Nanobody replacements against a proline-tRNA ligase domain protein

The target was a bacterial proline-tRNA ligase class II C-terminal domain-containing protein.

Target sequence: MPERLDAFQAQLLEDAIARREQNSYRGVETIGELAEILDGSGGYVYTGWSGDPAVEERIKEETKGTLRCIPGEEFRSAEAPTKCIGGEGDATMEVVWARAY

Starting nanobody: DVQLVESGGGLVNPGGSLRLSCAASGRTVSSNAMGWFRQAPGKEREFVVAILVRGYTGDAVSLEGRFTISRDNAKNTVYLQINSLRPEDTAVYYCASASPQRRYGASKEEAYAYWGQGTLVTVSS

Computed backbone of the complex, before any changes:
């Protein structure tokens, strides 16, 4: 019984991950594209970020997107972004943007 | 059945301009992100410029704004305007259309499921 419950729970997790990935965009490098994604389908947008709060504020003002998280290792992009979103400086981390609503 | 057919390539002088066309069939250029890539001899294929569904356009910063994408929805065609041509712009230029399940930024080849055969642009030295 425990093994069947674990398999059922694993399937539920895989289904949730698949639904999240259907709404995830990776390798996004410009604030304009971030804005178009959030204005259209919405979802979770993975970008590089320098950690500069000015970039975070600009994204909020221009796209209404907010920083949601630093993705855990199982969700990080296969190729780490090297530039901060908007192209101004190096990325020190990968982060996820979305609208809070 | 999706086809993308590039045209307009050829030999041009430095400083000149050229307009490439990409006629699409089986896919609507206004409903899918469209991009231009190029591959110079001995180099990896690189992003040039893209136009997204809602009209945002973004180009490779290294190209200094010399490359402009536009689209004509009535003709189901995208265009690449190349200005101030330089010898290093010599390459095969490819048109591409995004996957219906696009999950990558438009500057990434992974965003694109359909590719044309390419058109050669040669800038004399």
């Amino acid at each position: 019984m425990p093994e069947r419950l674990d398999a059922f729970q694993a399937q539920l997790l895989e289904d949730a991950i698949a639904r999240r990935e259907q709404n995830s965009y990776r390798g996004v490098e410009t604030i304009g594209e971030l804005a178009e994604i959030l204005d259209g389908s919405g979802g979770y947008v993975y970008t590089g970020w320098s950690g500069d709060p000015a970039v975070e504020e600009r994204i909020k003002e221009e796209t209404k997107g907010t920083l949601r998280c630093i993705p855990g290792e199982e969700f990080r992009s296969a190729e780490a972004p090297t530039k901060c979103i908007g192209g101004e400086g190096d990325a020190t981390m990968e982060v996820v943007w979305a609208r809070a609503y | 059945d999706v086809q993308l057919v590039e045209s307009g390539g050829g030999l041009v002088n430095p400083g000149g301009s050229l307009r490439l066309s990409c006629a699409a069939s089986g896919r609507t250029v206004s409903s899918n992100a469209m991009g231009w890539f190029r591959q110079a001899p001995g180099k990896e294929r690189e992003f040039v410029v893209a136009i997204l569904v809602r009209g945002y356009t973004g180009d490779a910063v290294s190209l200094e704004g010399r490359f402009t994408i536009s689209r004509d929805n009535a003709k189901n065609t995208v265009y690449l305007q190349i200005n101030s041509l330089r010898p290093e712009d010599t390459a095969v230029y490819y048109c591409a259309s995004a996957s219906p399940q696009r999950r990558y930024g438009a500057s990434k080849e992974e965003a694109y499921a359909y590719w044309g055969q390419g058109t050669l642009v040669t800038v004399s030295s």

All structures and outcomes here were predicted by computation, and none was checked by experiment.

With L52F and R54G in CDR2, the first mutant was predicted to bind better than the starting nanobody. Phe52 lay against the target's helical Glu33 and Glu36, as leucine had. Gly54 kept the backbone hydrogen bond to Glu36 but gave up the arginine's packing against target Glu36 and Asp39. The binder's Tyr56 gained contact with target Ala35 and Asp39, including a hydrogen bond to the latter, while its Arg103 and Tyr104 eased off target Gln22 and Arg26. A broader ring at 52 or a better seated Tyr56 could explain the gain. This mutant became the incumbent.

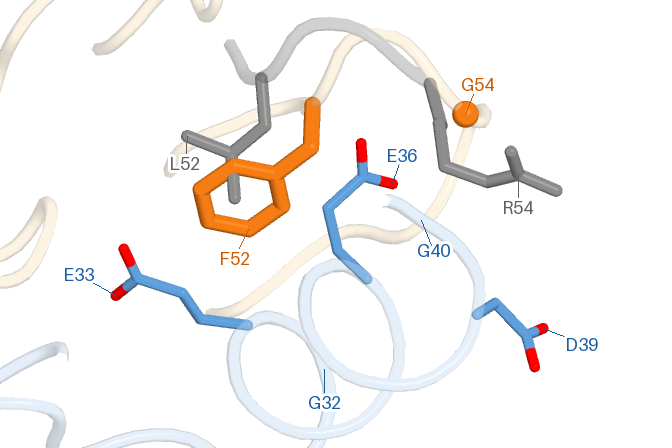
L52F and R54G beside target Glu33, Glu36 and Asp39, with old side chains gray, new ones orange and target residues blue. Only one of the repeated predictions is pictured each time, with dashes for its possible hydrogen bonds; only those that persist from model to model count as bonds in the text.

The R103W and A106M mutant was predicted to associate far less readily than the incumbent. Both original CDR3 residues had bonded through their backbones, Arg103 to the main chain of target Arg26 and Ala106 to target Glu33. The mutant could not be placed reliably, perhaps because the bulkier side chains kept the loop from approaching so closely.

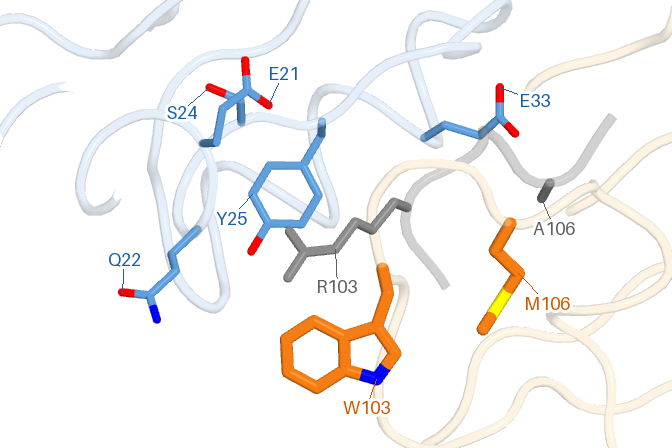
R103W and A106M with target Gln22, Tyr25 and Glu33.

For R103L and Y104I, predicted binding improved relative to the incumbent. Leu103 preserved the main-chain hydrogen bond to target Arg26 and added packing against Gln22 and Tyr25, whose ring is a reasonable partner for an aliphatic side chain. Ile104, like the tyrosine before it, only grazed target Arg26 and Glu33. The visible gain was at 103, although neither replacement was tested alone. Both were carried forward.

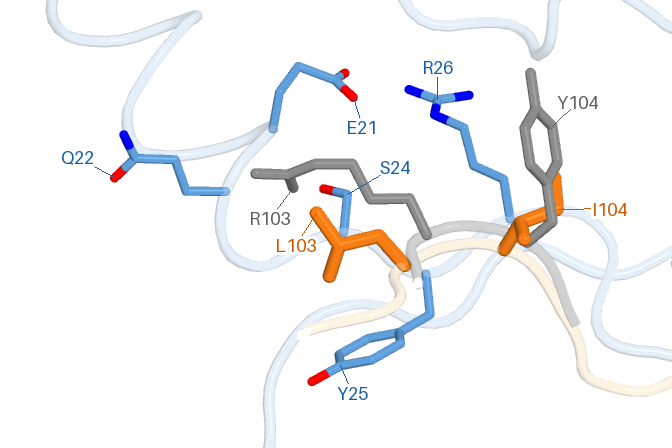
R103L and Y104I with target Gln22, Tyr25 and Arg26.

L103V and S107E made computed binding much weaker, leaving no dependable pose. In the incumbent, Leu103 had rested on target Gln22 and Tyr25, and Ser107 had hydrogen-bonded to target Glu29. Valine has less reach than leucine, and glutamate at 107 would probably have set one carboxylate against another.

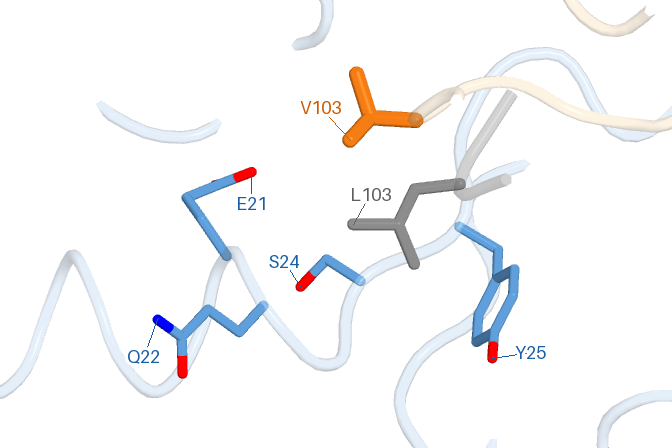
L103V laid onto the incumbent's pose, near target Gln22 and Tyr25.

With F52H and Y56F in place, the binder was expected to bind far worse, and its position on the target was uncertain. Histidine offered a smaller, more polar ring where Phe52 had covered target Glu33 and Glu36. Phe56 retained the ring that had lain along the target helix but lacked the hydroxyl to bond with Asp39. Either loss could have mattered.

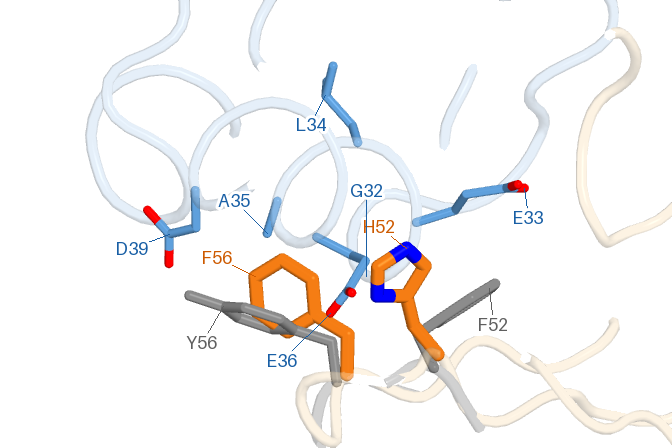
F52H and Y56F superposed on the incumbent's pose, with target Glu33, Glu36 and Asp39.

The F52L and Y56R mutant associated far less readily than the incumbent in the prediction. Leu52 still met target Glu33 and Glu36. Arg56 kept the tyrosine's packing against target Gly32, Ala35 and Glu36, and formed a salt bridge to Asp39 in place of the hydrogen bond. These contacts did not explain so large a drop, though flat, rigid rings may simply have fitted this helix better.

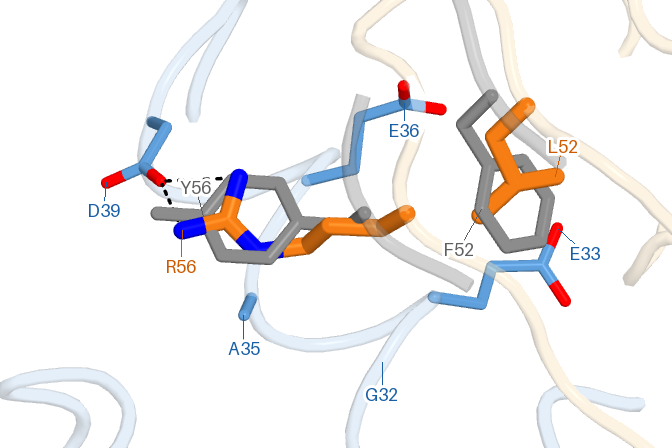
F52L and Y56R against target Gly32, Glu33, Ala35, Glu36 and Asp39.

For F52H with S107G, modelled binding deteriorated sharply, and no clear pose emerged. Histidine again replaced the phenyl ring over target Glu33 and Glu36, while glycine removed the hydroxyl available to target Glu29 and may have loosened CDR3. A second loss involving His52 cast suspicion on it without isolating its effect.

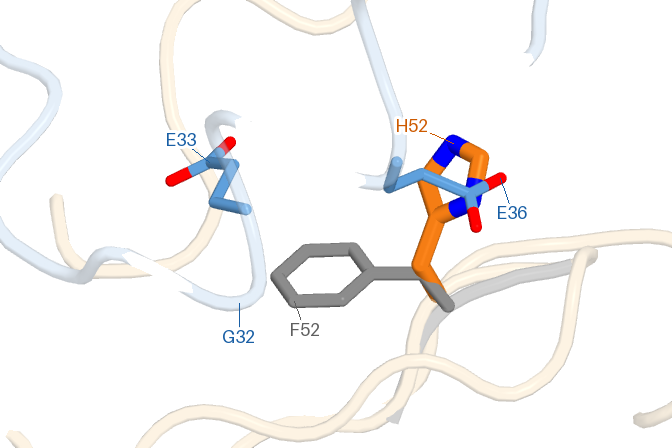
F52H placed in the incumbent's pose, beside target Gly32, Glu33 and Glu36.

G54E and R102G made predicted binding much weaker. The binder's Gly54 had bonded through its backbone to target Glu36, and Arg102 had formed a salt bridge with target Glu33. The mutant had no trustworthy pose, but adding an acid and removing a base probably both worked against so acidic a surface.

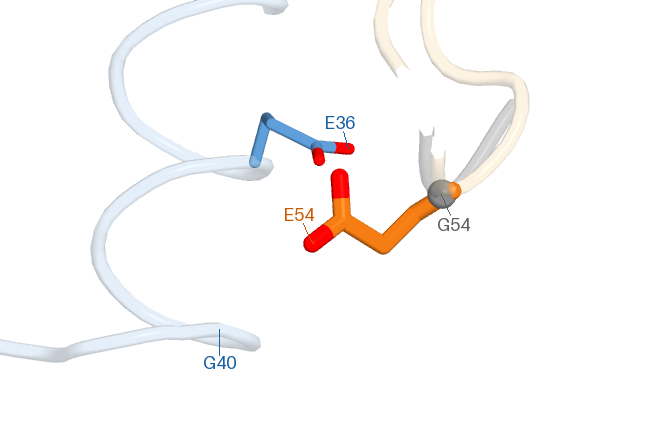
G54E laid onto the incumbent's pose, near target Glu36 and Gly40.

Carrying F52S and K108R, the binder was predicted to bind far worse and could not be positioned with confidence. Serine would have supplied little of Phe52's packing surface. Arginine preserved the charge of Lys108, which had lain against target Gly27 and paired with Glu29, so it looked the milder replacement, although its wider tip might also have fitted poorly.

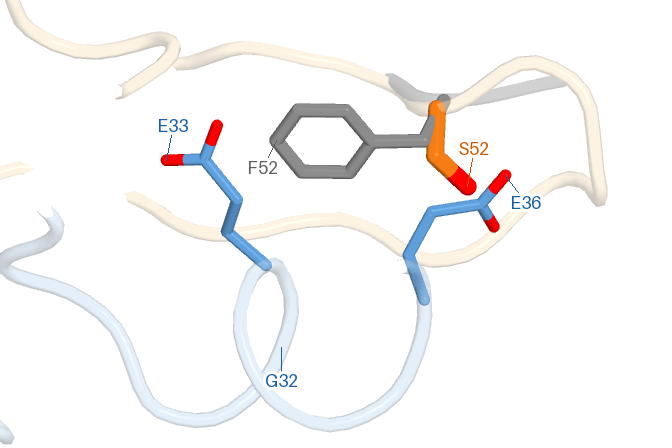
F52S superposed on the incumbent's pose, with target Gly32, Glu33 and Glu36.

The F52Y and S107H mutant was expected to associate much less readily than the incumbent, and its placement was unresolved. Tyrosine added a hydroxyl to the ring lying over target Glu33 and Glu36, and histidine put a ring where the small Ser107 had bonded to target Glu29. Crowding at either site was a plausible cause.

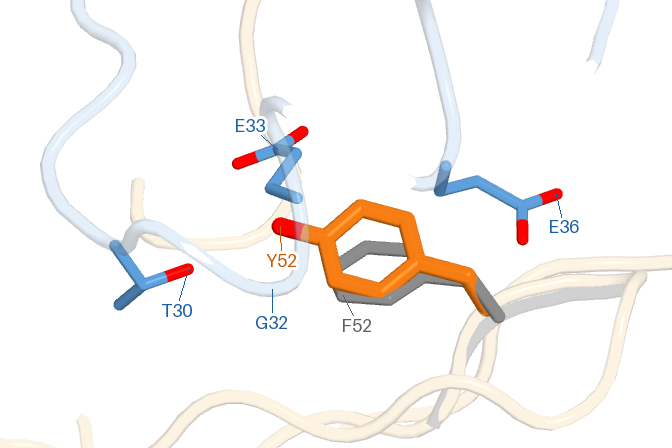
F52Y placed in the incumbent's pose, among target Thr30, Gly32, Glu33 and Glu36.

For V53K and A106G, computed binding fell far below the incumbent's, and the nanobody adopted a different pose. Val53 had only brushed target Glu36, and Lys53 found no consistent partner despite the target's many acids. Ala106's backbone bond to target Glu33 gave way to glancing contacts between Gly106 and target Tyr25 and Ser41. The alanine may have helped hold CDR3 in shape.

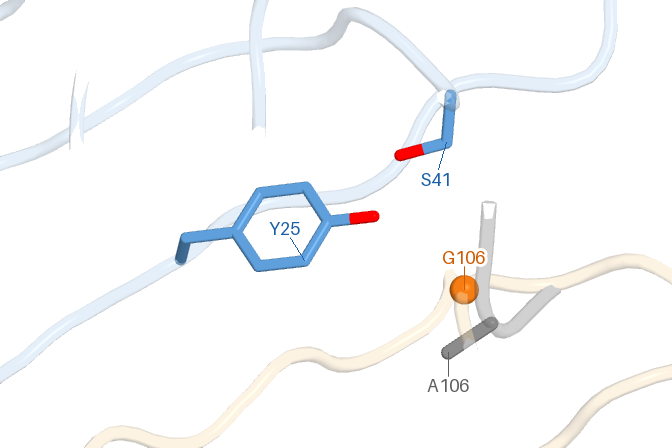
A106G near target Tyr25 and Ser41, with the old binder laid onto the new pose.

F52K and G58T weakened predicted binding greatly and left no reliable pose. Lysine might have seemed a natural partner for target Glu33 and Glu36, but Phe52 had engaged them by packing, which a flexible, charged chain may not have reproduced. The binder's Gly58 had made only marginal contact with target Thr30, and there may have been little room for a branched side chain.

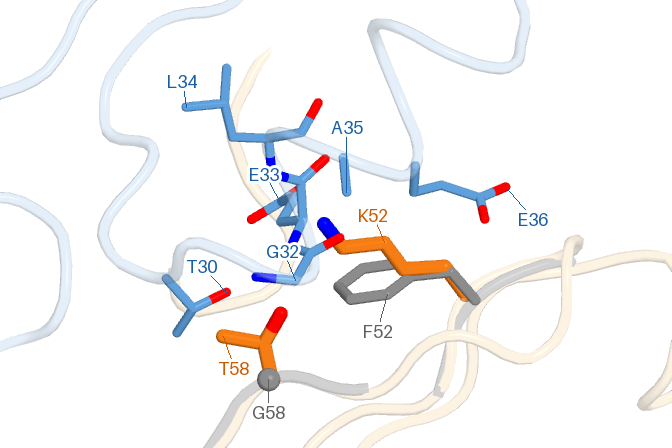
F52K and G58T laid onto the incumbent's pose, with target Thr30, Glu33 and Glu36.

With G54L and L103R in place, the binder was predicted to bind better. Leu54 kept the backbone bond to target Glu36 and added packing against Glu36 and Asp39, covering them without the negative charge that glutamate had brought to this position. The restored Arg103 retained the main-chain bond to target Arg26 and the packing on Tyr25, and also hydrogen-bonded to Tyr25 and the backbone of Gln22. Since the opposite replacement at 103 had also been part of a gain, arginine was not necessarily superior to leucine. This mutant became the incumbent.

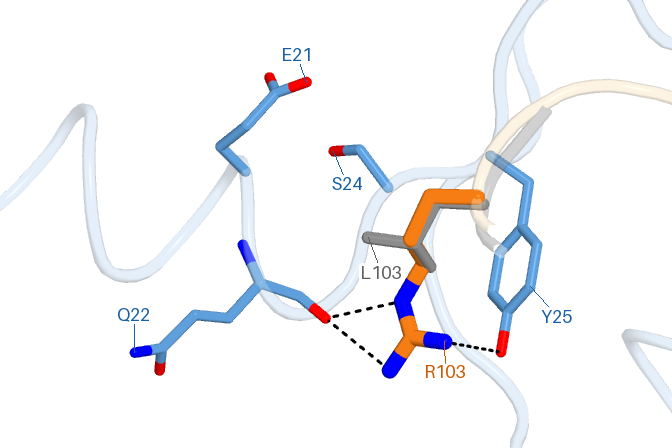
L103R with target Glu21, Gln22, Ser24 and Tyr25.

The V53L and G105H mutant was computed to associate far less readily than the new incumbent. Leu53 maintained valine's backbone bond to target Glu36. His105, however, leaned on target Gly27 and lost the glycine's main-chain bond to Arg26. The binder's Arg103 also lost its main-chain bond to Arg26, and Lys108 its salt bridge to target Glu29. This pattern suggested that a side chain at 105 pried CDR3 away from the target loop.

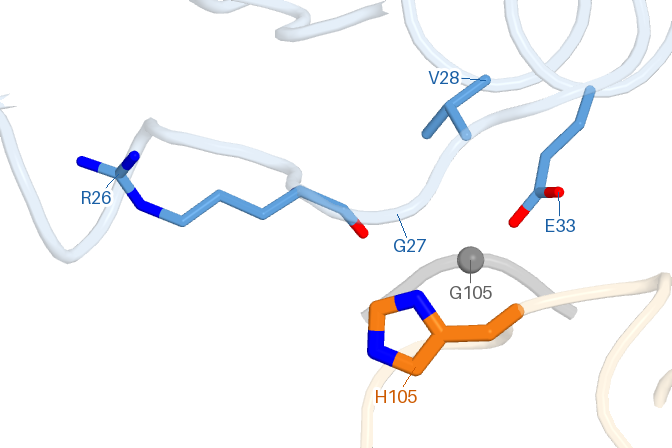
G105H beside target Arg26, Gly27, Val28 and Glu33.

For F52V and G58Y, predicted binding deteriorated severely, with no convincing pose. Valine was probably too short to cover target Glu33 and Glu36 as Phe52 had, while tyrosine introduced a large ring where Gly58 had just skimmed target Thr30.

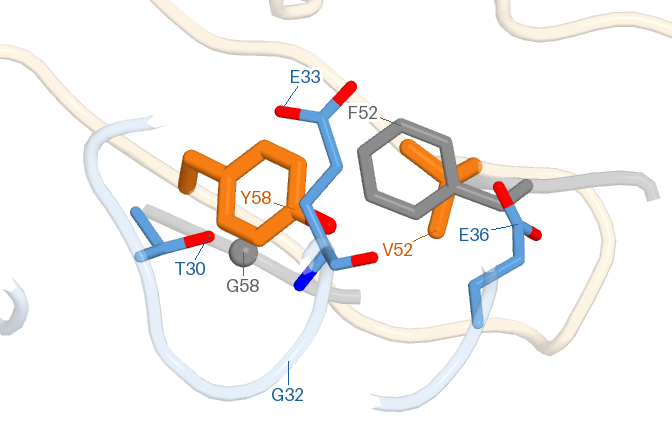
F52V and G58Y superposed on the incumbent's pose, with target Thr30, Glu33 and Glu36.

F52Y and G105D made modelled binding much weaker, and the arrangement of the complex was uncertain. Tyrosine again brought a hydroxyl to the ring against the target helix. Aspartate added bulk and negative charge where Gly105 had paired with the backbone of target Arg26, and may have disrupted that close approach.

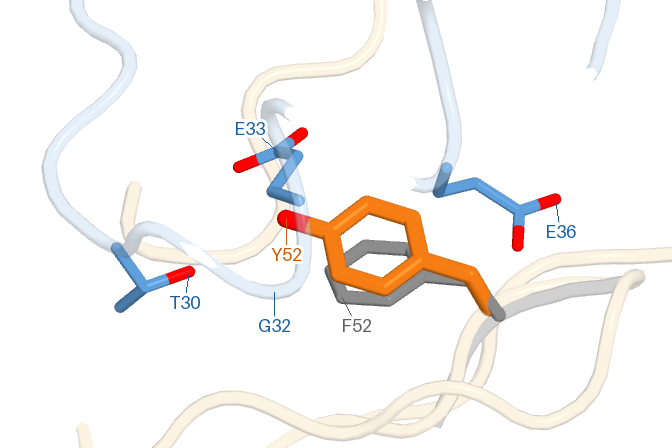
F52Y laid onto the incumbent's pose, near target Thr30, Gly32, Glu33 and Glu36.

The best design was therefore the incumbent produced by G54L and L103R. It differed from the start by L52F, R54L and Y104I, had a confidently modelled interface, and was predicted to bind far better than the starting nanobody.

Final nanobody: DVQLVESGGGLVNPGGSLRLSCAASGRTVSSNAMGWFRQAPGKEREFVVAIFVLGYTGDAVSLEGRFTISRDNAKNTVYLQINSLRPEDTAVYYCASASPQRRIGASKEEAYAYWGQGTLVTVSS

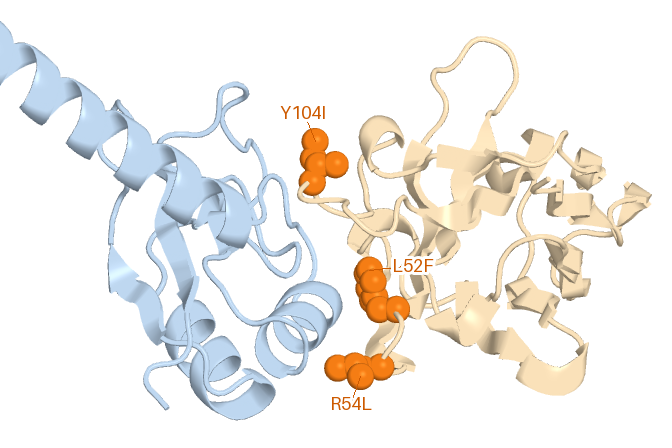
The whole final complex, with the target pale blue, the binder pale orange and side chains that differ from the start as orange spheres.

Against the target's acidic helix, the predictions favored packing from CDR2: phenylalanine at 52 over Glu33 and Glu36, leucine at 54 against Glu36 and Asp39, and tyrosine at 56 lying along the helix and bonding to Asp39. The backbones of binder residues 53 and 54 held Glu36, and framework Val61 added contact with target Gly87.

In CDR3 they favored a close main-chain fit, with arginine or leucine at 103 and glycine at 105 pairing with target Arg26. Small residues followed, Ala106 bonding to target Glu33 and Ser107 to Glu29, while the basic Arg102 and Lys108 formed salt bridges with those same two acids.

Because replacements came in pairs, the things to avoid remained inferences: giving up Phe52 or Tyr56, adding bulk at binder positions 58 or 105 to 107, trimming 102, 106 or 107 to glycine, and introducing acids at the interface. Nor was extra positive charge enough for this acidic site, since mutants that placed it at 52, 53 or 56 were all predicted to bind far worse.